Side-chain recognition between a minibinder and an RNA 2',3'-cyclic phosphodiesterase

The target was the RNA 2',3'-cyclic phosphodiesterase of Azohydromonas: MTTPDATAVLSDNNSTPNAAMARLFIGLWPDDAQRWEARAHQQLWRWPPQARTTPASKLHLTLHFIGEVPQAQVEPLVQAMPASFAAAELTLSQPSLWRGGIAVLEPDTVPASLQALHAQLGLRLRQLGVSLEAKPWRPHLTLARQAQGAKPPVAPPPLHWRLAQLALVQSDGGFYKVLRTAEAV

The starting design was a helical minibinder of 91 residues: SSAIYKRFYRLYEEALAIDKKRKSQKPKSKANKQTRVQYTSSLKQLILLLKWFIDQLEKKGESTKKVKKLLKKAKKLLKEIEKVDKELAAQ

Folding the sequences together gives this model.
Amino acid sequence: MTTPDATAVLSDNNSTPNAAMARLFIGLWPDDAQRWEARAHQQLWRWPPQARTTPASKLHLTLHFIGEVPQAQVEPLVQAMPASFAAAELTLSQPSLWRGGIAVLEPDTVPASLQALHAQLGLRLRQLGVSLEAKPWRPHLTLARQAQGAKPPVAPPPLHWRLAQLALVQSDGGFYKVLRTAEAV
Amino acid sequence: SSAIYKRFYRLYEEALAIDKKRKSQKPKSKANKQTRVQYTSSLKQLILLLKWFIDQLEKKGESTKKVKKLLKKAKKLLKEIEKVDKELAAQ
């Protein structure tokens, strides 16, 4: 399915017919109880009729958007994924509506362990020739797209999450294919 | 399942703490109104989670007794705070 981020997808130039390319990202993935917490949170919002809430199966926190890479680079990227990592503990407490109608839930603070994971993965990706954005990383949970006019809940209960599953994912025509996972220690 | 129950029971306890804070604030104050909104949101979220969990337990053929008891408590609290909201809005 679509990426949970509004940036490059909204500017889609329809380069998807190139079967020699793979569109990749790395993210942290919630467990079942966490997915239900996010679904319950989504129900606290007032959504306009056109809004598309993120399905429970697609909820995640993006660490790195890799973008399109040659198919030959996919296996080196799979091999670069860590076997394990330190779990990320965070509190998702800040609902907001971003430009482009993207409704998100952001953490109150970004813990040092999560910053370290993001930096370590970034280094590995750059060593493999991946071009990564220089702008500050804004971790977030995408709750809905096409949500212009949505009303966030006032003072929603925060989601206190331990994110323990890391995955390299290929995004193809709105479907996610998990290429490699790692579990937290 | 026991871990999920404990997680949701903690959310219930957090809601009770919000209610305690509300009761310590002057009823017509802006702070009291904000705390009542926070409390209501917490209870509504918890109720949705407990309903989902009951559904999952039923699908697995597992006991729902503890979760249904907690759901009943959360629903009662929600009714009580909604009544408080109506009374304060009428003044």

The site combined a target helix, running through Ala33, Trp36, Glu37, Ala40 and Leu44, with a largely nonpolar loop from Pro153 to Pro157. From the binder's first helix, Ile4 rested on target Ala33 and Arg7 formed a salt bridge with target Glu37. From its second, Leu48, Leu49 and Trp52 lay along the target helix, while Val37 and Gln45 met the loop. Every structure and binding outcome described here was computed rather than measured. Each candidate was compared with the best design up to that point, called the working design.

Threonine in place of binder Ser41 was predicted to benefit binding. The serine had only grazed target Leu44 and the loop, whereas threonine settled against Leu44 and Pro157 and formed a hydrogen bond to the backbone of Val154. Threonine keeps the hydroxyl and adds a methyl group, which probably suited a spot offering both backbone and nonpolar surface. This candidate became the working design.

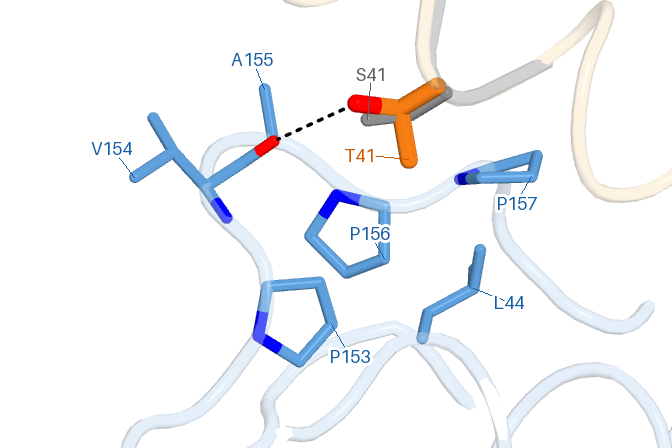
Threonine (orange) in place of binder Ser41 (gray), with target Leu44 and Pro153 to Pro157 in blue. These views use one predicted model apiece and draw its polar contacts as dashes; the text counts only contacts that most of the models share.

With leucine in place of binder Ile4 and lysine in place of Phe53, predicted binding was greatly impaired. Ile4 had brushed target Ala33 and Trp36, and Phe53 had leaned on Trp36, but the candidate could not be placed reliably on the target. Trading an aromatic neighbour of Trp36 for a charged one was a doubtful explanation by itself, since the swaps came together. Neither was kept.

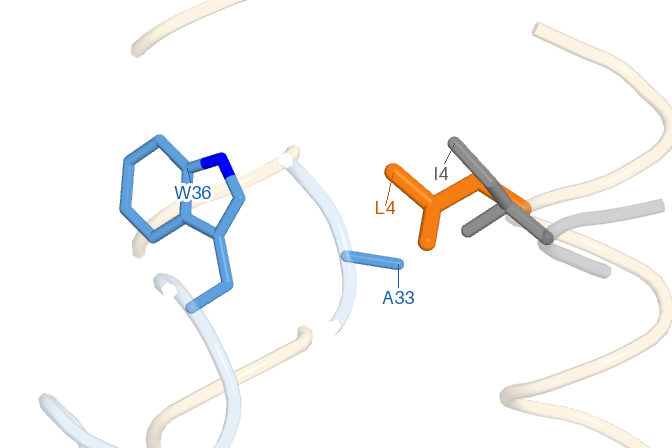
Leucine in place of binder Ile4, beside target Ala33 and Trp36.

When phenylalanine was introduced in place of binder Trp52, with aspartate in place of Gln56, the modelled result was much tighter binding. The smaller ring kept the tryptophan's contacts with target Trp36, Arg39 and Ala40 but gave up Gln43, and binder residue 56 stayed against Trp36. Elsewhere, binder Ile4 gained contact with target Trp36, and binder Thr41 lost target Pro157. Phenylalanine may have seated better against the target helix, although the gain could not be assigned to either swap. Both were carried forward.

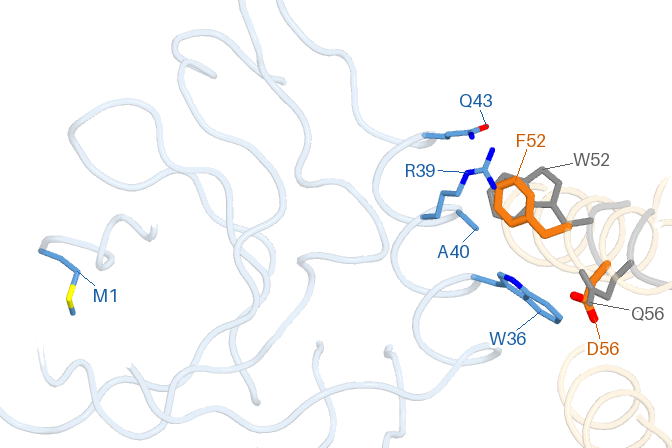
Phenylalanine in place of binder Trp52 and aspartate in place of Gln56, with target Trp36, Arg39, Ala40 and Gln43.

The next candidate carried phenylalanine in place of binder Ile4 and leucine in place of Asp56. The computed verdict was a much poorer binder. Where Ile4 had met target Trp36, the ring also reached Asp32 and Ala33, and the leucine lay against Trp36 as the aspartate had. Broader contact thus brought no advantage, and the contacts did not explain the loss. The working design stood.

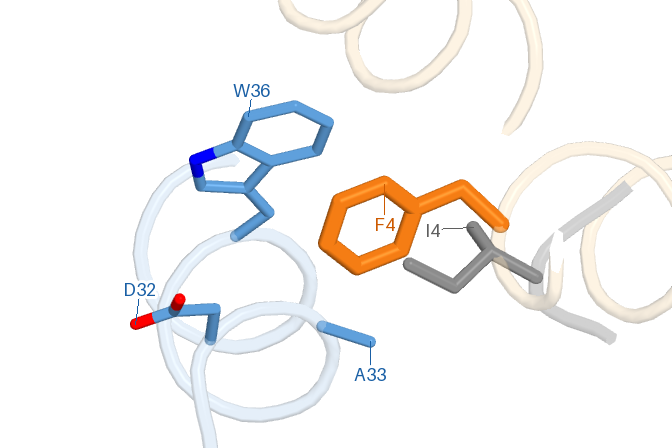
Phenylalanine in place of binder Ile4, near target Asp32, Ala33 and Trp36.

The binder with valine in place of Phe52 was a far weaker hit in prediction than the working design. The ring had spanned target Trp36, Arg39 and Ala40, and without it no dependable bound arrangement emerged. Valine is short, branches close to the backbone and favours helices poorly, so it probably could not cover the same surface. Phe52 was retained.

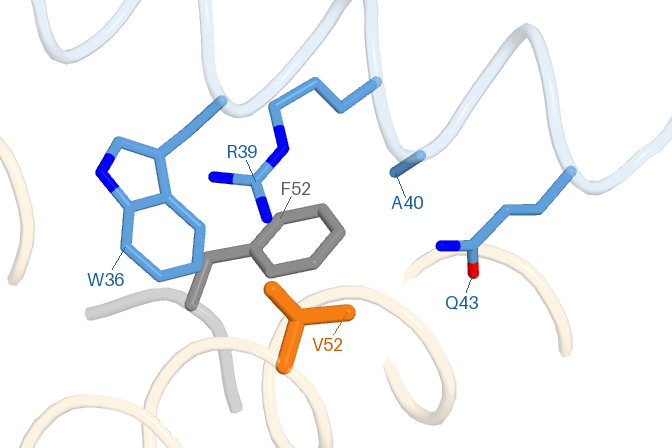
Valine in place of binder Phe52, facing target Trp36, Arg39, Ala40 and Gln43.

Arginine in place of binder Phe53 was predicted to be neutral for binding. Both side chains lay against target Trp36. Arginine's long stem and flat, charged tip can each rest on an indole ring, which may have let it stand in for phenylalanine. With no clear gain, the working design kept Phe53.

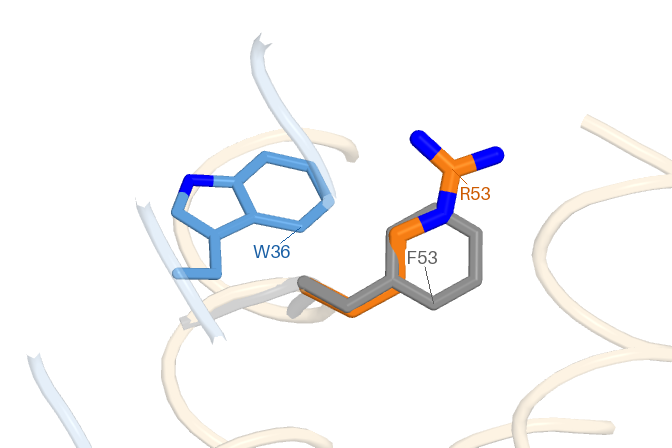
Arginine in place of binder Phe53, next to target Trp36.

With methionine in place of binder Arg7, computed binding was severely impaired. The salt bridge to target Glu37 gave way to simple packing against Ala33 and Glu37. Other contacts shifted too: binder Phe8 left target Trp36 and binder Leu49 left Ala40, while binder Leu48 and Phe52 picked up target Leu44 and Gln43, respectively. The cost may have come from the lost charge pair in this particular design, or from methionine unsettling the surrounding fit. The swap was dropped.

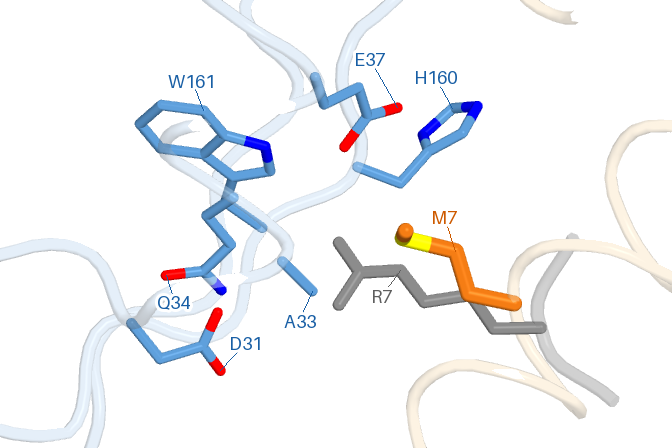
Methionine in place of binder Arg7, with target Asp31, Ala33, Gln34 and Glu37.

Introducing serine in place of binder Asp56 left predicted binding steady. Serine touched target Trp36 just as aspartate had, so a negative charge appeared unnecessary here. The earlier gain from the swaps at binder positions 52 and 56 was therefore unlikely to have rested on that charge. Asp56 stayed.

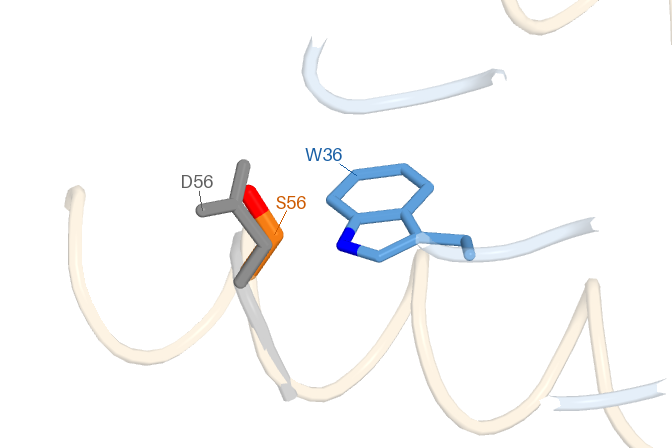
Serine in place of binder Asp56, beside target Trp36.

Another candidate combined aspartate in place of binder Leu49 with tyrosine in place of Phe52. The prediction was a greatly impaired binder, with no trustworthy position on the target. Leu49 had covered target Trp36, Glu37 and Ala40, next to the patch under Phe52. Aspartate there would probably bury a charge close to the like charge of Glu37, although tyrosine's added hydroxyl could also have been responsible. Both swaps were set aside.

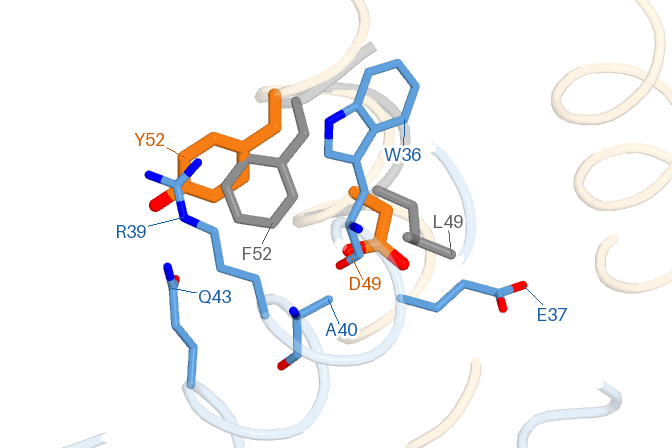
Aspartate in place of binder Leu49 and tyrosine in place of Phe52, overlaid on the working design's pose, with target Trp36, Glu37, Arg39 and Ala40.

The binder with tyrosine in place of Phe52 and isoleucine in place of Phe53 was modelled as a far weaker hit. Both phenylalanines had bordered target Trp36, and the new complex was too uncertain for its contacts to be read. Tyrosine's presence in both this candidate and the previous one suggested that its hydroxyl was poorly accommodated, but it was never tested alone. The working design was unchanged.

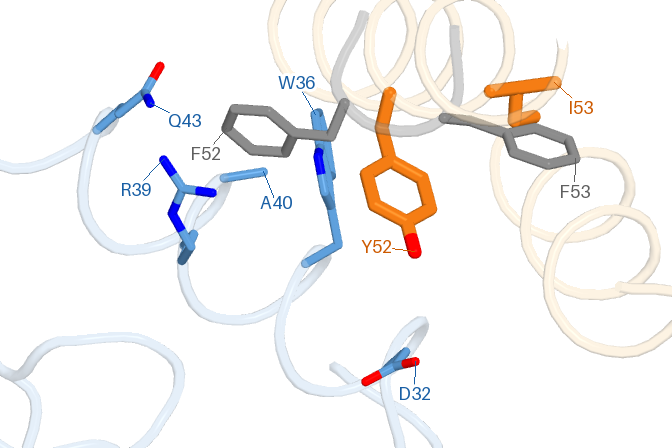
Tyrosine in place of binder Phe52 and isoleucine in place of Phe53, with target Asp32, Trp36, Arg39 and Ala40.

Tyrosine in place of binder Thr41, together with isoleucine in place of Phe52, was predicted to be highly detrimental. No convincing complex formed in the model. The threonine had been hydrogen-bonded to the backbone of target Val154, where a large ring may not have fitted, and isoleucine, like valine, lacked the flat face that had covered target Trp36, Arg39 and Ala40. Either change might have sufficed, and neither was adopted.

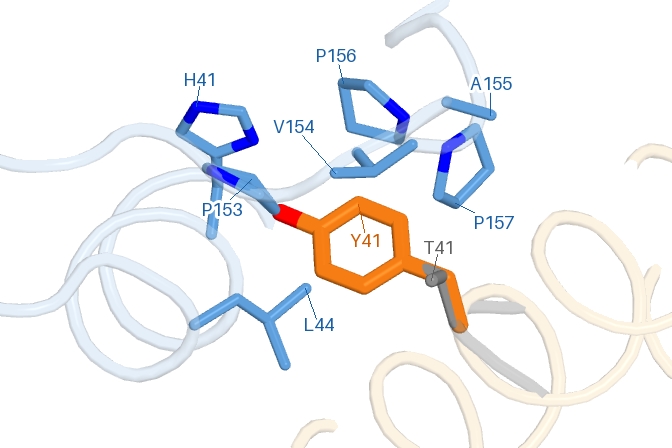
Tyrosine in place of binder Thr41, overlaid on the working design's pose, with target His41, Leu44 and Pro153 to Pro157.

With phenylalanine in place of binder Thr41 and leucine in place of Phe52, expected binding fell sharply, and the binder's placement was again unresolved. The pair removed both the hydroxyl suited to the backbone of target Val154 and the ring beside target Trp36. Nonpolar character alone seemed insufficient at one or both positions, so Thr41 and Phe52 remained.

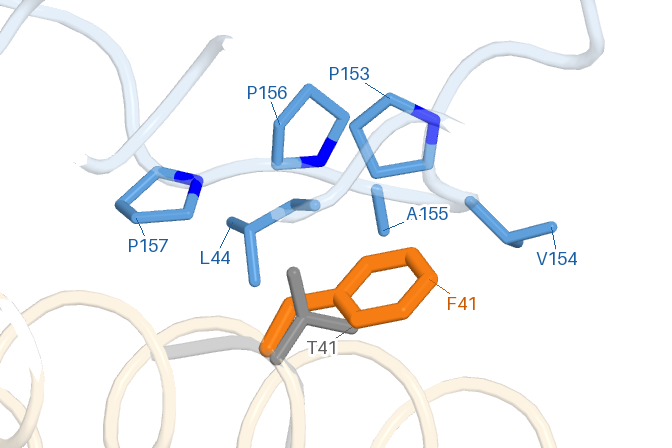
Phenylalanine in place of binder Thr41, overlaid on the working design's pose, with target Leu44 and Pro153 to Pro157.

When leucine was introduced in place of binder Ser42, the prediction was looser binding. Serine had scarcely reached target Pro157, whereas leucine sat against it. Such a nonpolar pairing would ordinarily look favourable, so the contacts did not account for the decline. The serine was kept.

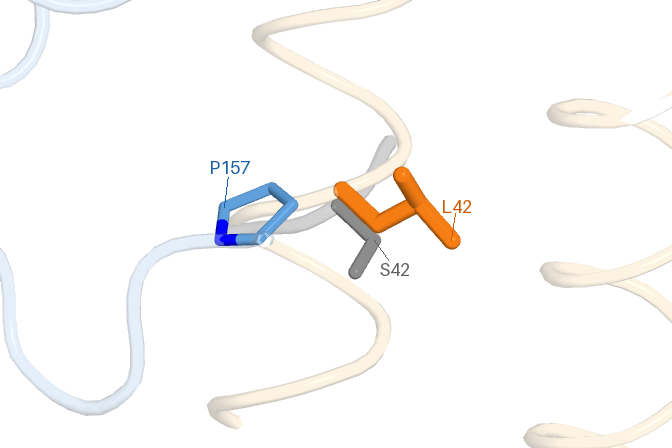
Leucine in place of binder Ser42, near target Pro157.

For the candidate with phenylalanine in place of binder Gln45, the computed verdict was a greatly improved binder. Glutamine had touched target Leu44 and Pro157. The ring kept those neighbours and extended to Glu37, Ala40, His41 and Leu159. It appeared to fill a largely nonpolar hollow between the target's helix and the adjoining loop and strand, which the flexible amide had only partly occupied. This candidate became the working design.

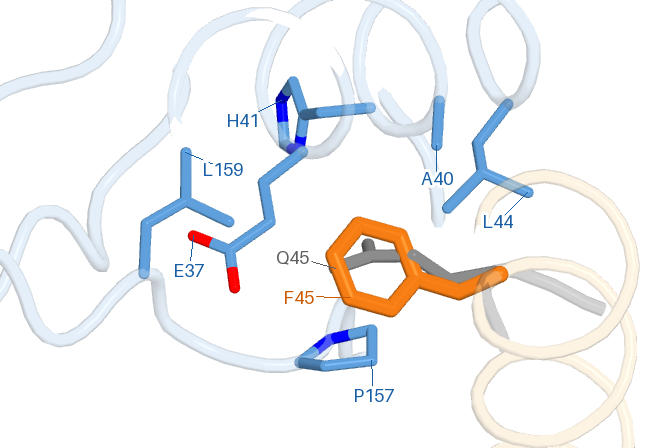
Phenylalanine in place of binder Gln45, among target Glu37, Ala40, His41, Leu44, Pro157 and Leu159.

The binder with histidine in place of Phe45 was predicted to be a comparable hit. Histidine occupied the same hollow, losing target Leu159 but adding a hydrogen bond to the backbone of Glu37. Binder Phe8 also gained target Ala33, while binder Leu49 lost Ala40. A flat ring seemed to be the shared asset, with the polar bond perhaps offsetting a shorter reach. The working design retained Phe45.

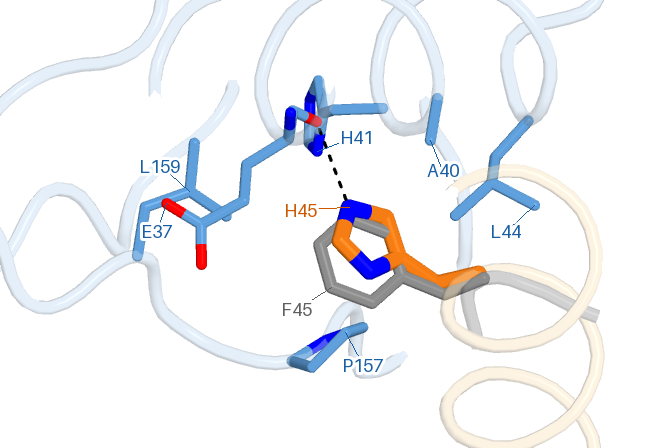
Histidine in place of binder Phe45, among target Glu37, Ala40, His41, Leu44, Pro157 and Leu159.

Glycine in place of binder Arg7 was computed to be roughly neutral for binding. The salt bridge to target Glu37 vanished, and glycine made no lasting contact. Binder Ile4 and Phe8 withdrew from target Trp36 and binder Leu49 from Ala40, while binder Thr41 gained target Pro156. The bridge was therefore dispensable in this setting. Binder Phe45 may have reduced the need for it, or the earlier penalty may have been specific to methionine; the contacts did not settle which. Arg7 stayed.

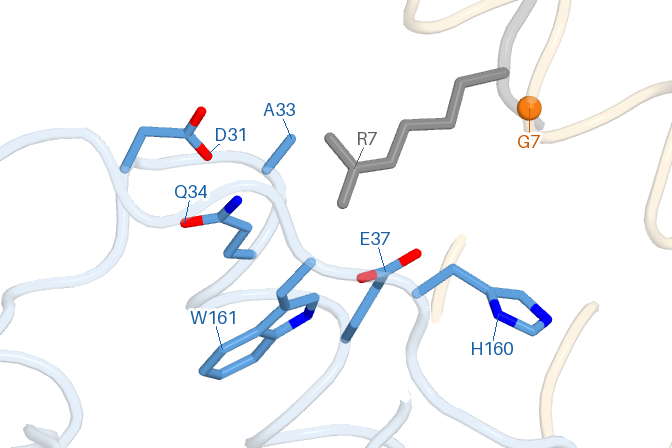
Glycine in place of binder Arg7, with target Asp31, Ala33, Gln34 and Glu37.

With valine in place of binder Ile4 and asparagine in place of Phe45, modelled binding was impaired. Valine only skimmed target Ala33 and Trp36, where isoleucine had rested, and asparagine kept just target Pro157 from the ring's surroundings. Emptying the hollow was a plausible cause, though the shorter side chain at binder position 4 may have contributed. Neither swap was kept.

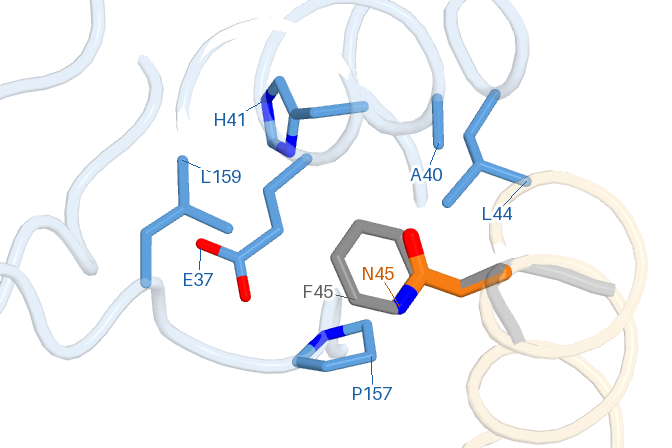
Asparagine in place of binder Phe45, with target Glu37, Ala40, His41, Leu44, Pro157 and Leu159.

The best design overall carried threonine in place of Ser41, phenylalanine in place of both Gln45 and Trp52, and aspartate in place of Gln56. Its interface was modelled with confidence, and it was predicted to bind far better than the start.

Its sequence was: SSAIYKRFYRLYEEALAIDKKRKSQKPKSKANKQTRVQYTTSLKFLILLLKFFIDDLEKKGESTKKVKKLLKKAKKLLKEIEKVDKELAAQ

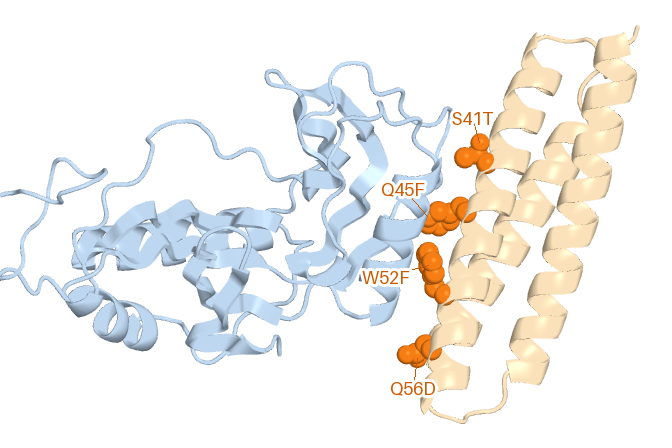
The whole final complex, with the target in pale blue, the binder in pale orange and the side chains that differ from the start as orange spheres.

Against this target, the predictions favoured a binder helix that engaged both the helix and the loop of the site. At the loop, they favoured threonine at binder position 41, bonded to the backbone of target Val154, and a flat ring, phenylalanine or histidine, at position 45 in the hollow by target Leu44 and Pro157. Along the target helix, they favoured phenylalanine at binder position 52 over target Trp36, Arg39 and Ala40, with binder Leu48 and Leu49 alongside and Ile4 and Phe8 helping to surround Trp36. There was more latitude at binder position 53, which accepted arginine, and 56, which accepted serine. Binder Arg7 paired with target Glu37 but could give way to glycine in the design carrying Phe45.

The predictions disfavoured valine at binder position 52, methionine at 7 and leucine at 42. On the less direct evidence of paired swaps, they also argued against tyrosine, leucine or isoleucine at 52, large rings at 41, aspartate at 49, asparagine at 45 and replacements for Ile4. Added nonpolar bulk was not favoured in general, and paid off most clearly where the target offered a hollow to receive it.